Researcher: Which surface of the target does the binder cover? The target is a P-II family nitrogen regulator from Kiloniella laminariae, and the binder is a nanobody, numbered sequentially along its chain.

Target: MSDKKQPKLVVIITESVIETTLLTDLEVLGVKGFTISDVRGRGHRGTRAGEWGIDGNIRIEIVCGESLSDQILAFLEQKYYDNYAMITYCSDVSVIRPEKFLG

Starting binder: DVQLQESGGGLVQAGGSLRLSCAASGSGSGSFVTGWWRQAPGKEREFVARILNGEPTYLADSVKGRFTISIDSAENTLALQMNRLKPEDTAVYYCFALSWDLYWGQGTQVTVSS

Co-folded model of the target and the binder:
């Protein structure tokens, strides 16, 4: 299938308060590695009106196969998007030794 | 709270099959994700398979094509069908249910002899 041959980068930008819960959930889904950074930004909250705070945000980056990336996005929509400020996007990437990320 | 109970583990020869089941009981809303992890002695736990509502099933590469995960709607149980078992599949298998909280079963031993 396509995820065997095309690594994806999943980026999640959200509230830092959910970091521990979110990382635990991602690991249970089979995410093996990720990078987290503290970030500043402004965005629209999910289904609630209001402004997303500039501070107290994190960015999580995950390199994985297409099937896992699709499942991460679907999971975030099911549990997180209605309840927390969150932006998630996915792009194609090239990585050295891609077999480490596609499994 | 949700309580999970695995069954179906045991000893099997290489090339054989086993079917694990996981029954959920207790009060709570349905889970977003259910699935299986395993842990061999002295090794880190390893993802095996999961079901996310409304999505195709997802299996680890090491078991893809040999294992199948499903929900038995008549019994409301999570199942893991394990075919063409190998000695390296020997582990304690844990089911999990992820709702707002994460729940784990007690584990069931699977031993595959060569």
């Amino acid at each position: 299938m396509s995820d065997k041959k095309q690594p994806k980068l999943v980026v999640i930008i959200t509230e830092s308060v959910i970091e521990t819960t979110l990382l635990t959930d991602l690991e249970v889904l089979g995410v093996k590695g990720f990078t987290i950074s503290d970030v500043r930004g402004r965005g629209h909250r999910g289904t609630r009106a209001g402004e997303w705070g500039i501070d107290g945000n994190i960015r999580i980056e995950i390199v994985c196969g297409e099937s896992l990336s699709d499942q991460i996005l679907a999971f975030l929509e099911q549990k997180y998007y209605d309840n927390y400020a969150m932006i998630t996007y996915c792009s194609d990437v090239s990585v050295i030794r891609p077999e480490k990320f596609l499994g | 709270d949700v309580q999970l109970q695995e069954s179906g583990g045991g000893l099997v020869q290489a090339g054989g099959s086993l079917r694990l089941s996981c029954a959920a009981s207790g009060s709570g809303s349905g889970s977003f994700v259910t699935g299986w992890w395993r842990q061999a002695p002295g090794k880190e736990r390893e993802f095996v398979a999961r079901i996310l509502n409304g999505e195709p099933t997802y299996l680890a590469d090491s078991v893809k094509g040999r294992f199948t995960i499903s929900i038995d709607s008549a019994e409301n149980t999570l199942a893991l069908q394990m075919n063409r078992l190998k000695p390296e599949d020997t582990a304690v298998y844990y089911c999990f249910a992820l709702s707002w909280d994460l729940y784990w079963g007690q584990g069931t031993q699977v031993t595959v002899s060569s």

Modeller: It mainly covers two helices. One presents the target's D25, E27, V28 and L29 and leads into a loop at G30, and the other presents Q71, A74, F75, Q78 and K79. Every structure and outcome here is computed rather than measured.

Researcher: With the starting design as the reference, what happens to binding with G28I and F32Y in CDR1?

Modeller: It is predicted to stay put, so neither is kept. Binder position 28 makes no steady contact either way. F32 rests against the target's Q78 and K79, while the tyrosine has no steady partner. The binder's W100 picks up target N83 and Y84, which may compensate.

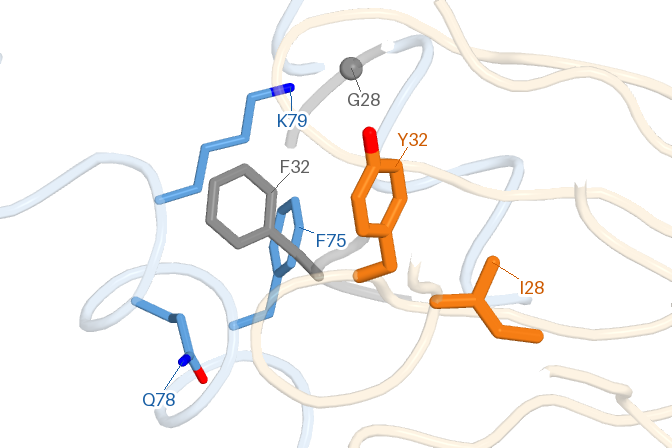
F32Y, from the mutant with G28I, near target F75, Q78 and K79, with the old side chain gray, the new one orange and target residues blue. The close-ups each come from a single predicted structure, whose polar contacts are dashed; the description keeps to bonds found in a majority of the models.

Researcher: Would E55K in CDR2 be worth keeping?

Modeller: Yes, predicted binding improves, and this mutant becomes the reference. Both side chains lie against the target's A74, so contacts don't explain the gain. Reversing the charge may suit the surrounding electrostatics.

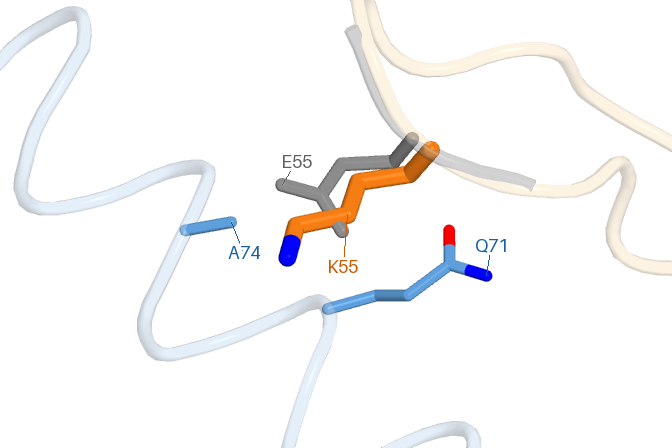
E55K beside target Q71 and A74.

Researcher: Does binding rise after T34V in CDR1 with P56D and Y58L in CDR2?

Modeller: Yes, it rises in the prediction, and all three carry forward. Position 34 has no steady contact before or after. Binder 56 trades a backbone hydrogen bond to target Q71 for packing against it, and the smaller leucine at 58 leaves target S67 and L68 for G30. The binder's N53 gains a hydrogen bond to Q78, and its D61 forms a salt bridge with target K32, although W37 loses its bond to the target's V28 backbone. The binder seems to resettle, and no single replacement can take the credit.

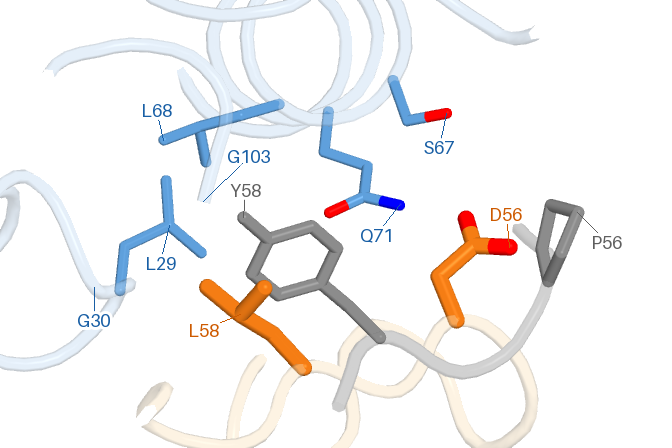
Y58L and P56D with target L29, G30, S67, L68, Q71 and G103.

Researcher: Which way does affinity move with G28I in CDR1 and L52F in CDR2?

Modeller: Upward, as modelled, and both join the reference. Binder 28 still has no steady contact. L52 touches the target's L29, Q71 and F75, and phenylalanine keeps these while reaching A74. A flat ring plausibly fills this largely hydrophobic patch between the helices better, though the replacements aren't separated. The binder's L98 and L102 also settle against target V28.

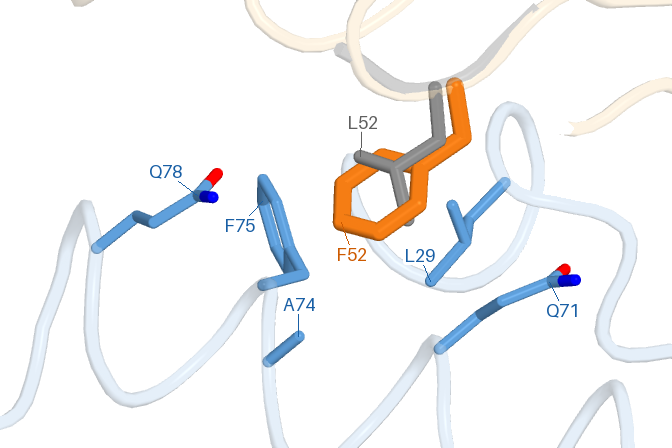
L52F among target L29, Q71, A74, F75 and Q78.

Researcher: Are R50Y and L58G in CDR2, with W100H in CDR3, deleterious?

Modeller: Yes, severely so in the prediction, and they are dropped. In the reference, R50 hydrogen-bonds to the target's L29 backbone and Q71, L58 covers G30, and W100 lies against K79. The mutant cannot be placed on the target with confidence, so its contacts are unknown. Losing an arginine that links both helices is a plausible cause, but the other replacements may contribute.

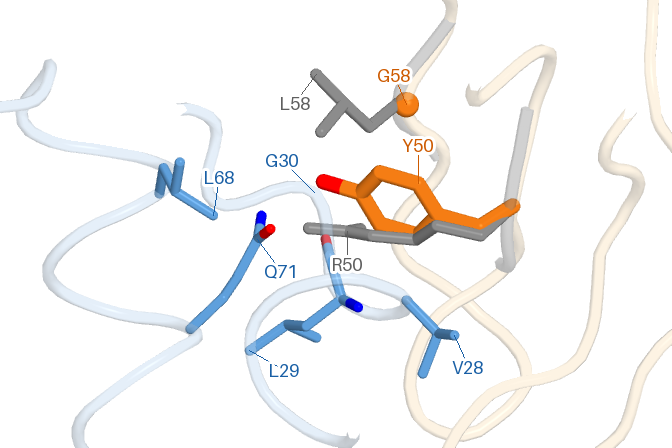
R50Y and L58G laid onto the reference's pose, near target V28, L29, G30, L68 and Q71.

Researcher: Are F52I and N53K in CDR2 likely to hurt the interaction?

Modeller: Yes, they are expected to hurt it badly, so the reference stands. Isoleucine keeps the target's L29 and Q71 but lets go of A74 and F75. Lysine only grazes Q78, where asparagine makes a hydrogen bond. The binder's F32 and S99 also lose target K79, suggesting a looser hold along that helix.

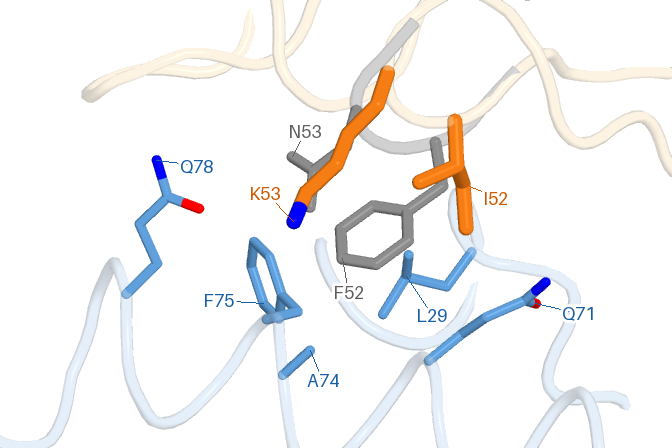
F52I and N53K with target L29, Q71, A74, F75 and Q78.

Researcher: What happens with F32L in CDR1 and L98Q in CDR3?

Modeller: Predicted binding goes down, and neither stays. The binder's F32 spans target F75, Q78 and K79, whereas leucine misses K79. Glutamine at 98 keeps F75 and hydrogen-bonds to target D25, but gives up V28. The new bond apparently doesn't repay the lost hydrophobic packing.

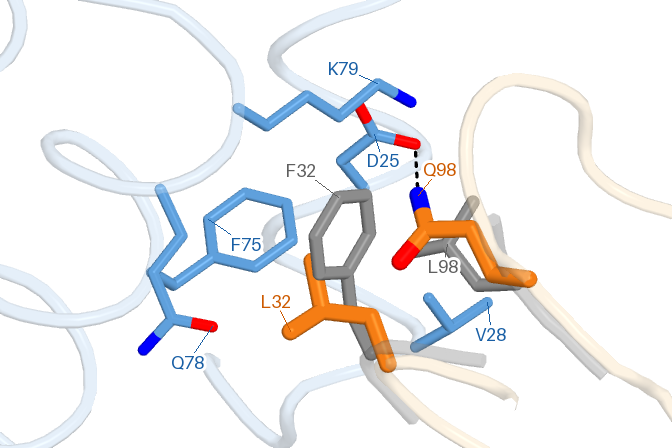
L98Q and F32L near target D25, V28, F75, Q78 and K79.

Researcher: Is S99I in CDR3 worth adopting?

Modeller: Not especially, as computed binding barely changes. Serine's backbone hydrogen-bonds to the target's K79, while isoleucine makes no steady contact, and the binder's L98 slips off V28. That bond seems dispensable, and serine stays.

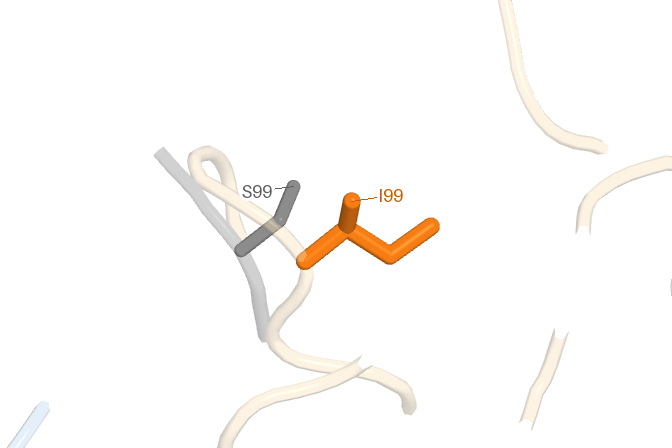
S99I, with no target residue close enough to draw.

Researcher: Does binding rise after F52L, K55E and D56S, all in CDR2?

Modeller: No, it is predicted to fall, and they are discarded. Leucine holds the target's L29 and Q71 but loses A74 and F75. Serine touches Q71 as aspartate does, and position 55 now has no steady contact with either charge. The mutant both shrinks residue 52 and undoes the favorable E55K, so either could be responsible.

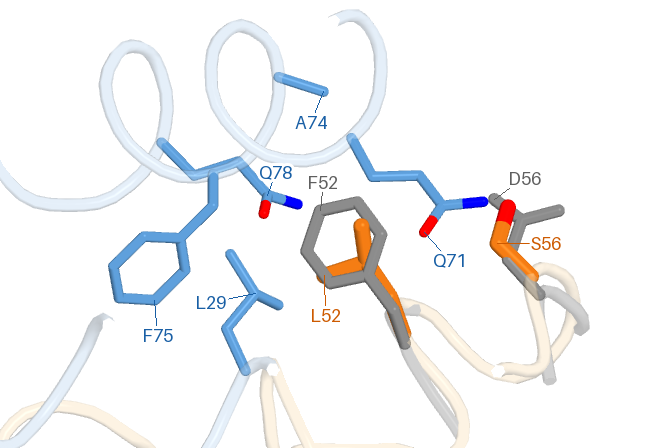
F52L and D56S with target L29, Q71, A74, F75 and Q78.

Researcher: Which direction does affinity take with S99G in CDR3?

Modeller: Neither, in the model, so the reference is unchanged. Glycine preserves the hydrogen bond to the target's K79, which comes from the backbone and needs no side chain.

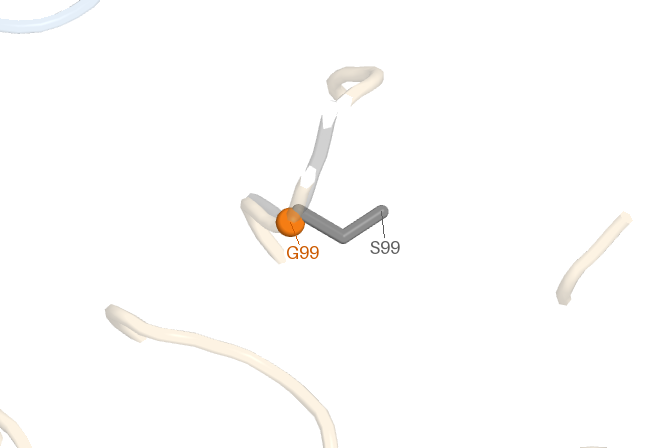
S99G, with no target residue near enough to show.

Researcher: Is F32W in CDR1 with D56F in CDR2 deleterious?

Modeller: No, the pair is predicted to be neutral and isn't adopted. Tryptophan keeps the target's Q78 and K79 but loses F75. Phenylalanine at 56 leans on Q71 just as aspartate does, suggesting that this position is undemanding.

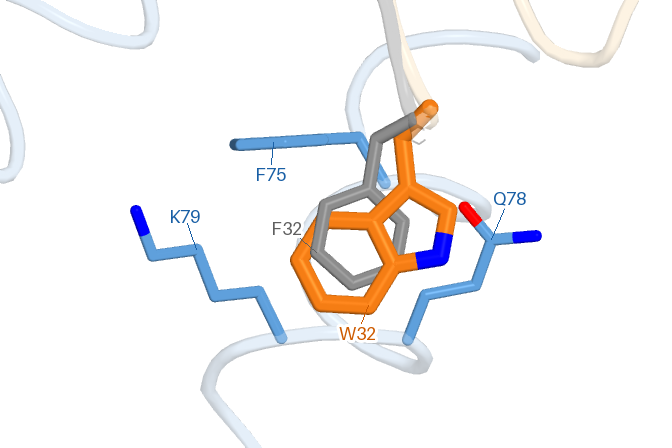
F32W beside target F75, Q78 and K79.

Researcher: Is F32Y alone likely to hurt?

Modeller: No, the modelled interaction stays about the same. In this background tyrosine covers the target's F75, Q78 and K79 as phenylalanine does. The hydroxyl brings no evident benefit, so the binder keeps F32.

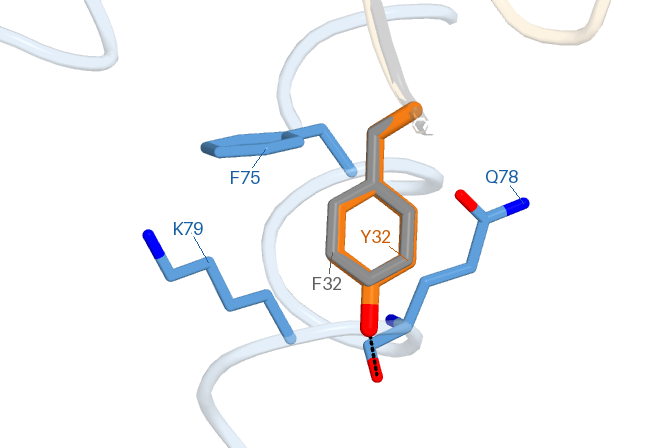
F32Y against target F75, Q78 and K79.

Researcher: What happens to binding with W100E in CDR3?

Modeller: It likely stays put, by the prediction, and tryptophan remains. Glutamate loses the ring's packing against target K79 but keeps the backbone hydrogen bond, and no salt bridge appears. The large side chain seems to contribute little.

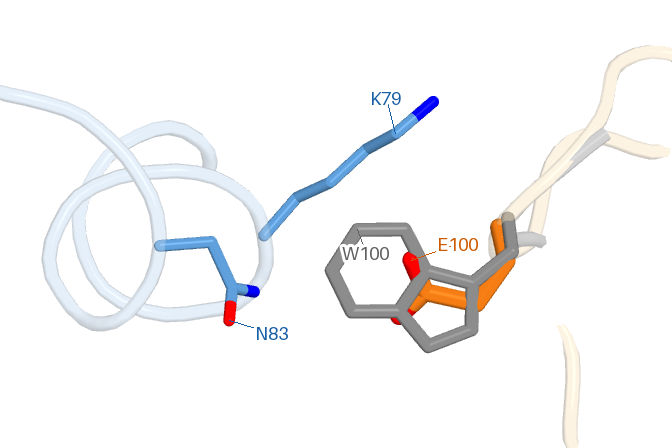
W100E near target K79 and N83.

Researcher: Would F52W in CDR2 be worth keeping?

Modeller: No, predicted binding declines. Tryptophan touches the same target residues, L29, Q71, A74 and F75, but the binder's N53, D56 and S99 lose their holds on Q78, Q71 and K79, respectively. The larger ring may prop the binder away from that helix.

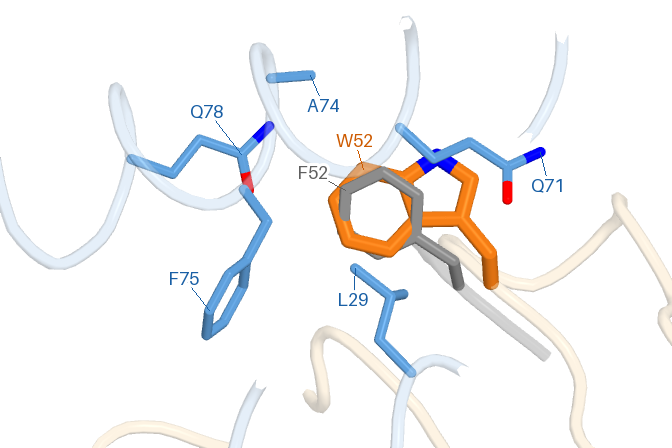
F52W among target L29, Q71, A74, F75 and Q78.

Researcher: Does binding rise with F32Y and V33I in CDR1 plus F52L in CDR2?

Modeller: No, it falls sharply in the prediction, and none is retained. Tyrosine keeps the contacts of the binder's F32, isoleucine at 33 adds target F75 to L29, and leucine at 52 loses A74. The binder's L98 also leaves target V28. Since F32Y alone is neutral, suspicion falls on the other two, though these modest contact changes hardly explain so large a drop.

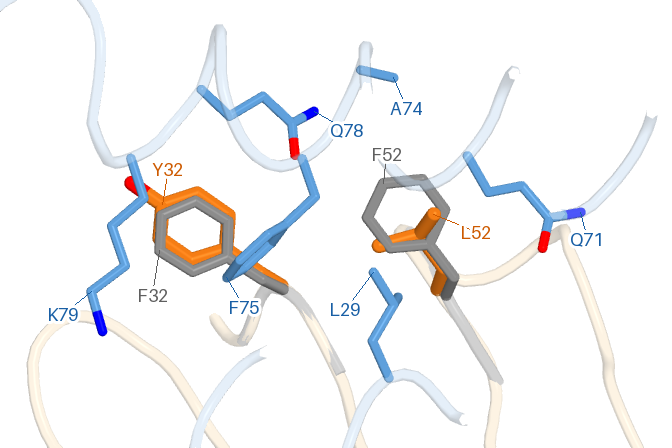
F52L and F32Y with target L29, Q71, A74, F75, Q78 and K79.

Researcher: Which way does affinity move with S29T and F32Y in CDR1 and D101P in CDR3?

Modeller: Steeply downward, as computed, so the reference holds. Binder positions 29 and 101 have no steady contact before or after, and tyrosine keeps target Q78 and K79 but loses F75. The binder's N53, D56 and L98 come away from target Q78, Q71 and V28, respectively. Proline restricts the backbone and may distort CDR3, but its effect isn't isolated.

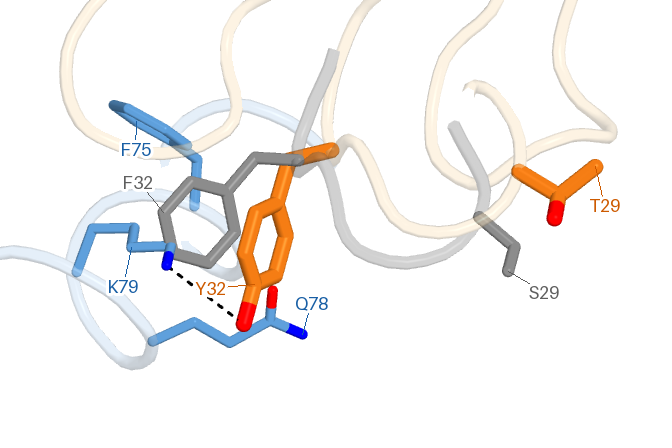
F32Y and S29T near target F75, Q78 and K79.

Researcher: Are N53S in CDR2 and S99Q in CDR3 deleterious?

Modeller: No, they are predicted to be neutral and are left out. The hydrogen bonds from binder 53 to target Q78 and from binder 99 to K79 fade to glancing touches. The binder's F52 extends to Q78, perhaps making up for them.

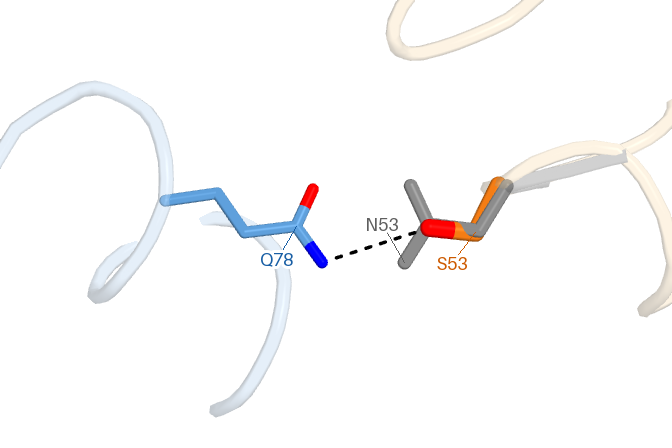
N53S beside target Q78.

Researcher: Which design is best overall?

Modeller: The reference carrying G28I, T34V, L52F, E55K, P56D and Y58L. It is predicted to bind far better than the start, with a confidently modelled interface.

Final binder: DVQLQESGGGLVQAGGSLRLSCAASGSISGSFVVGWWRQAPGKEREFVARIFNGKDTLLADSVKGRFTISIDSAENTLALQMNRLKPEDTAVYYCFALSWDLYWGQGTQVTVSS

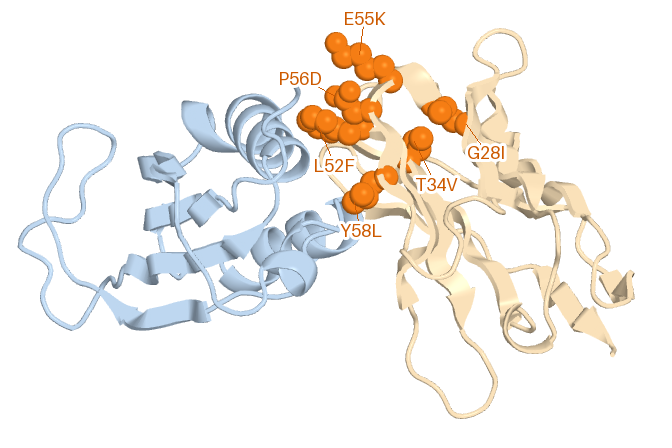
The whole final complex, with the target pale blue, the binder pale orange and side chains that differ from the start as orange spheres.

Researcher: What does this target want from a binder?

Modeller: The predictions favor hydrophobic cover over the target's V28, L29 and F75. Binder position 52 does best with phenylalanine, since tryptophan fares worse, as does every mutant returning to an aliphatic residue. They also favor an aromatic ring at binder 32, leucine at 98, and lysine over glutamate at 55.

The binder's R50 links target L29 and Q71 and looks worth preserving, though it is never changed alone. The same goes for V33 against L29 and L58 against G30. The framework's W37, F47 and D61 complete the modelled interface but are untested, while binder positions 56, 99 and 100 appear tolerant. The predictions argue against underfilling or overfilling the site at 52 and, less certainly, against a polar residue at 98 or proline at 101.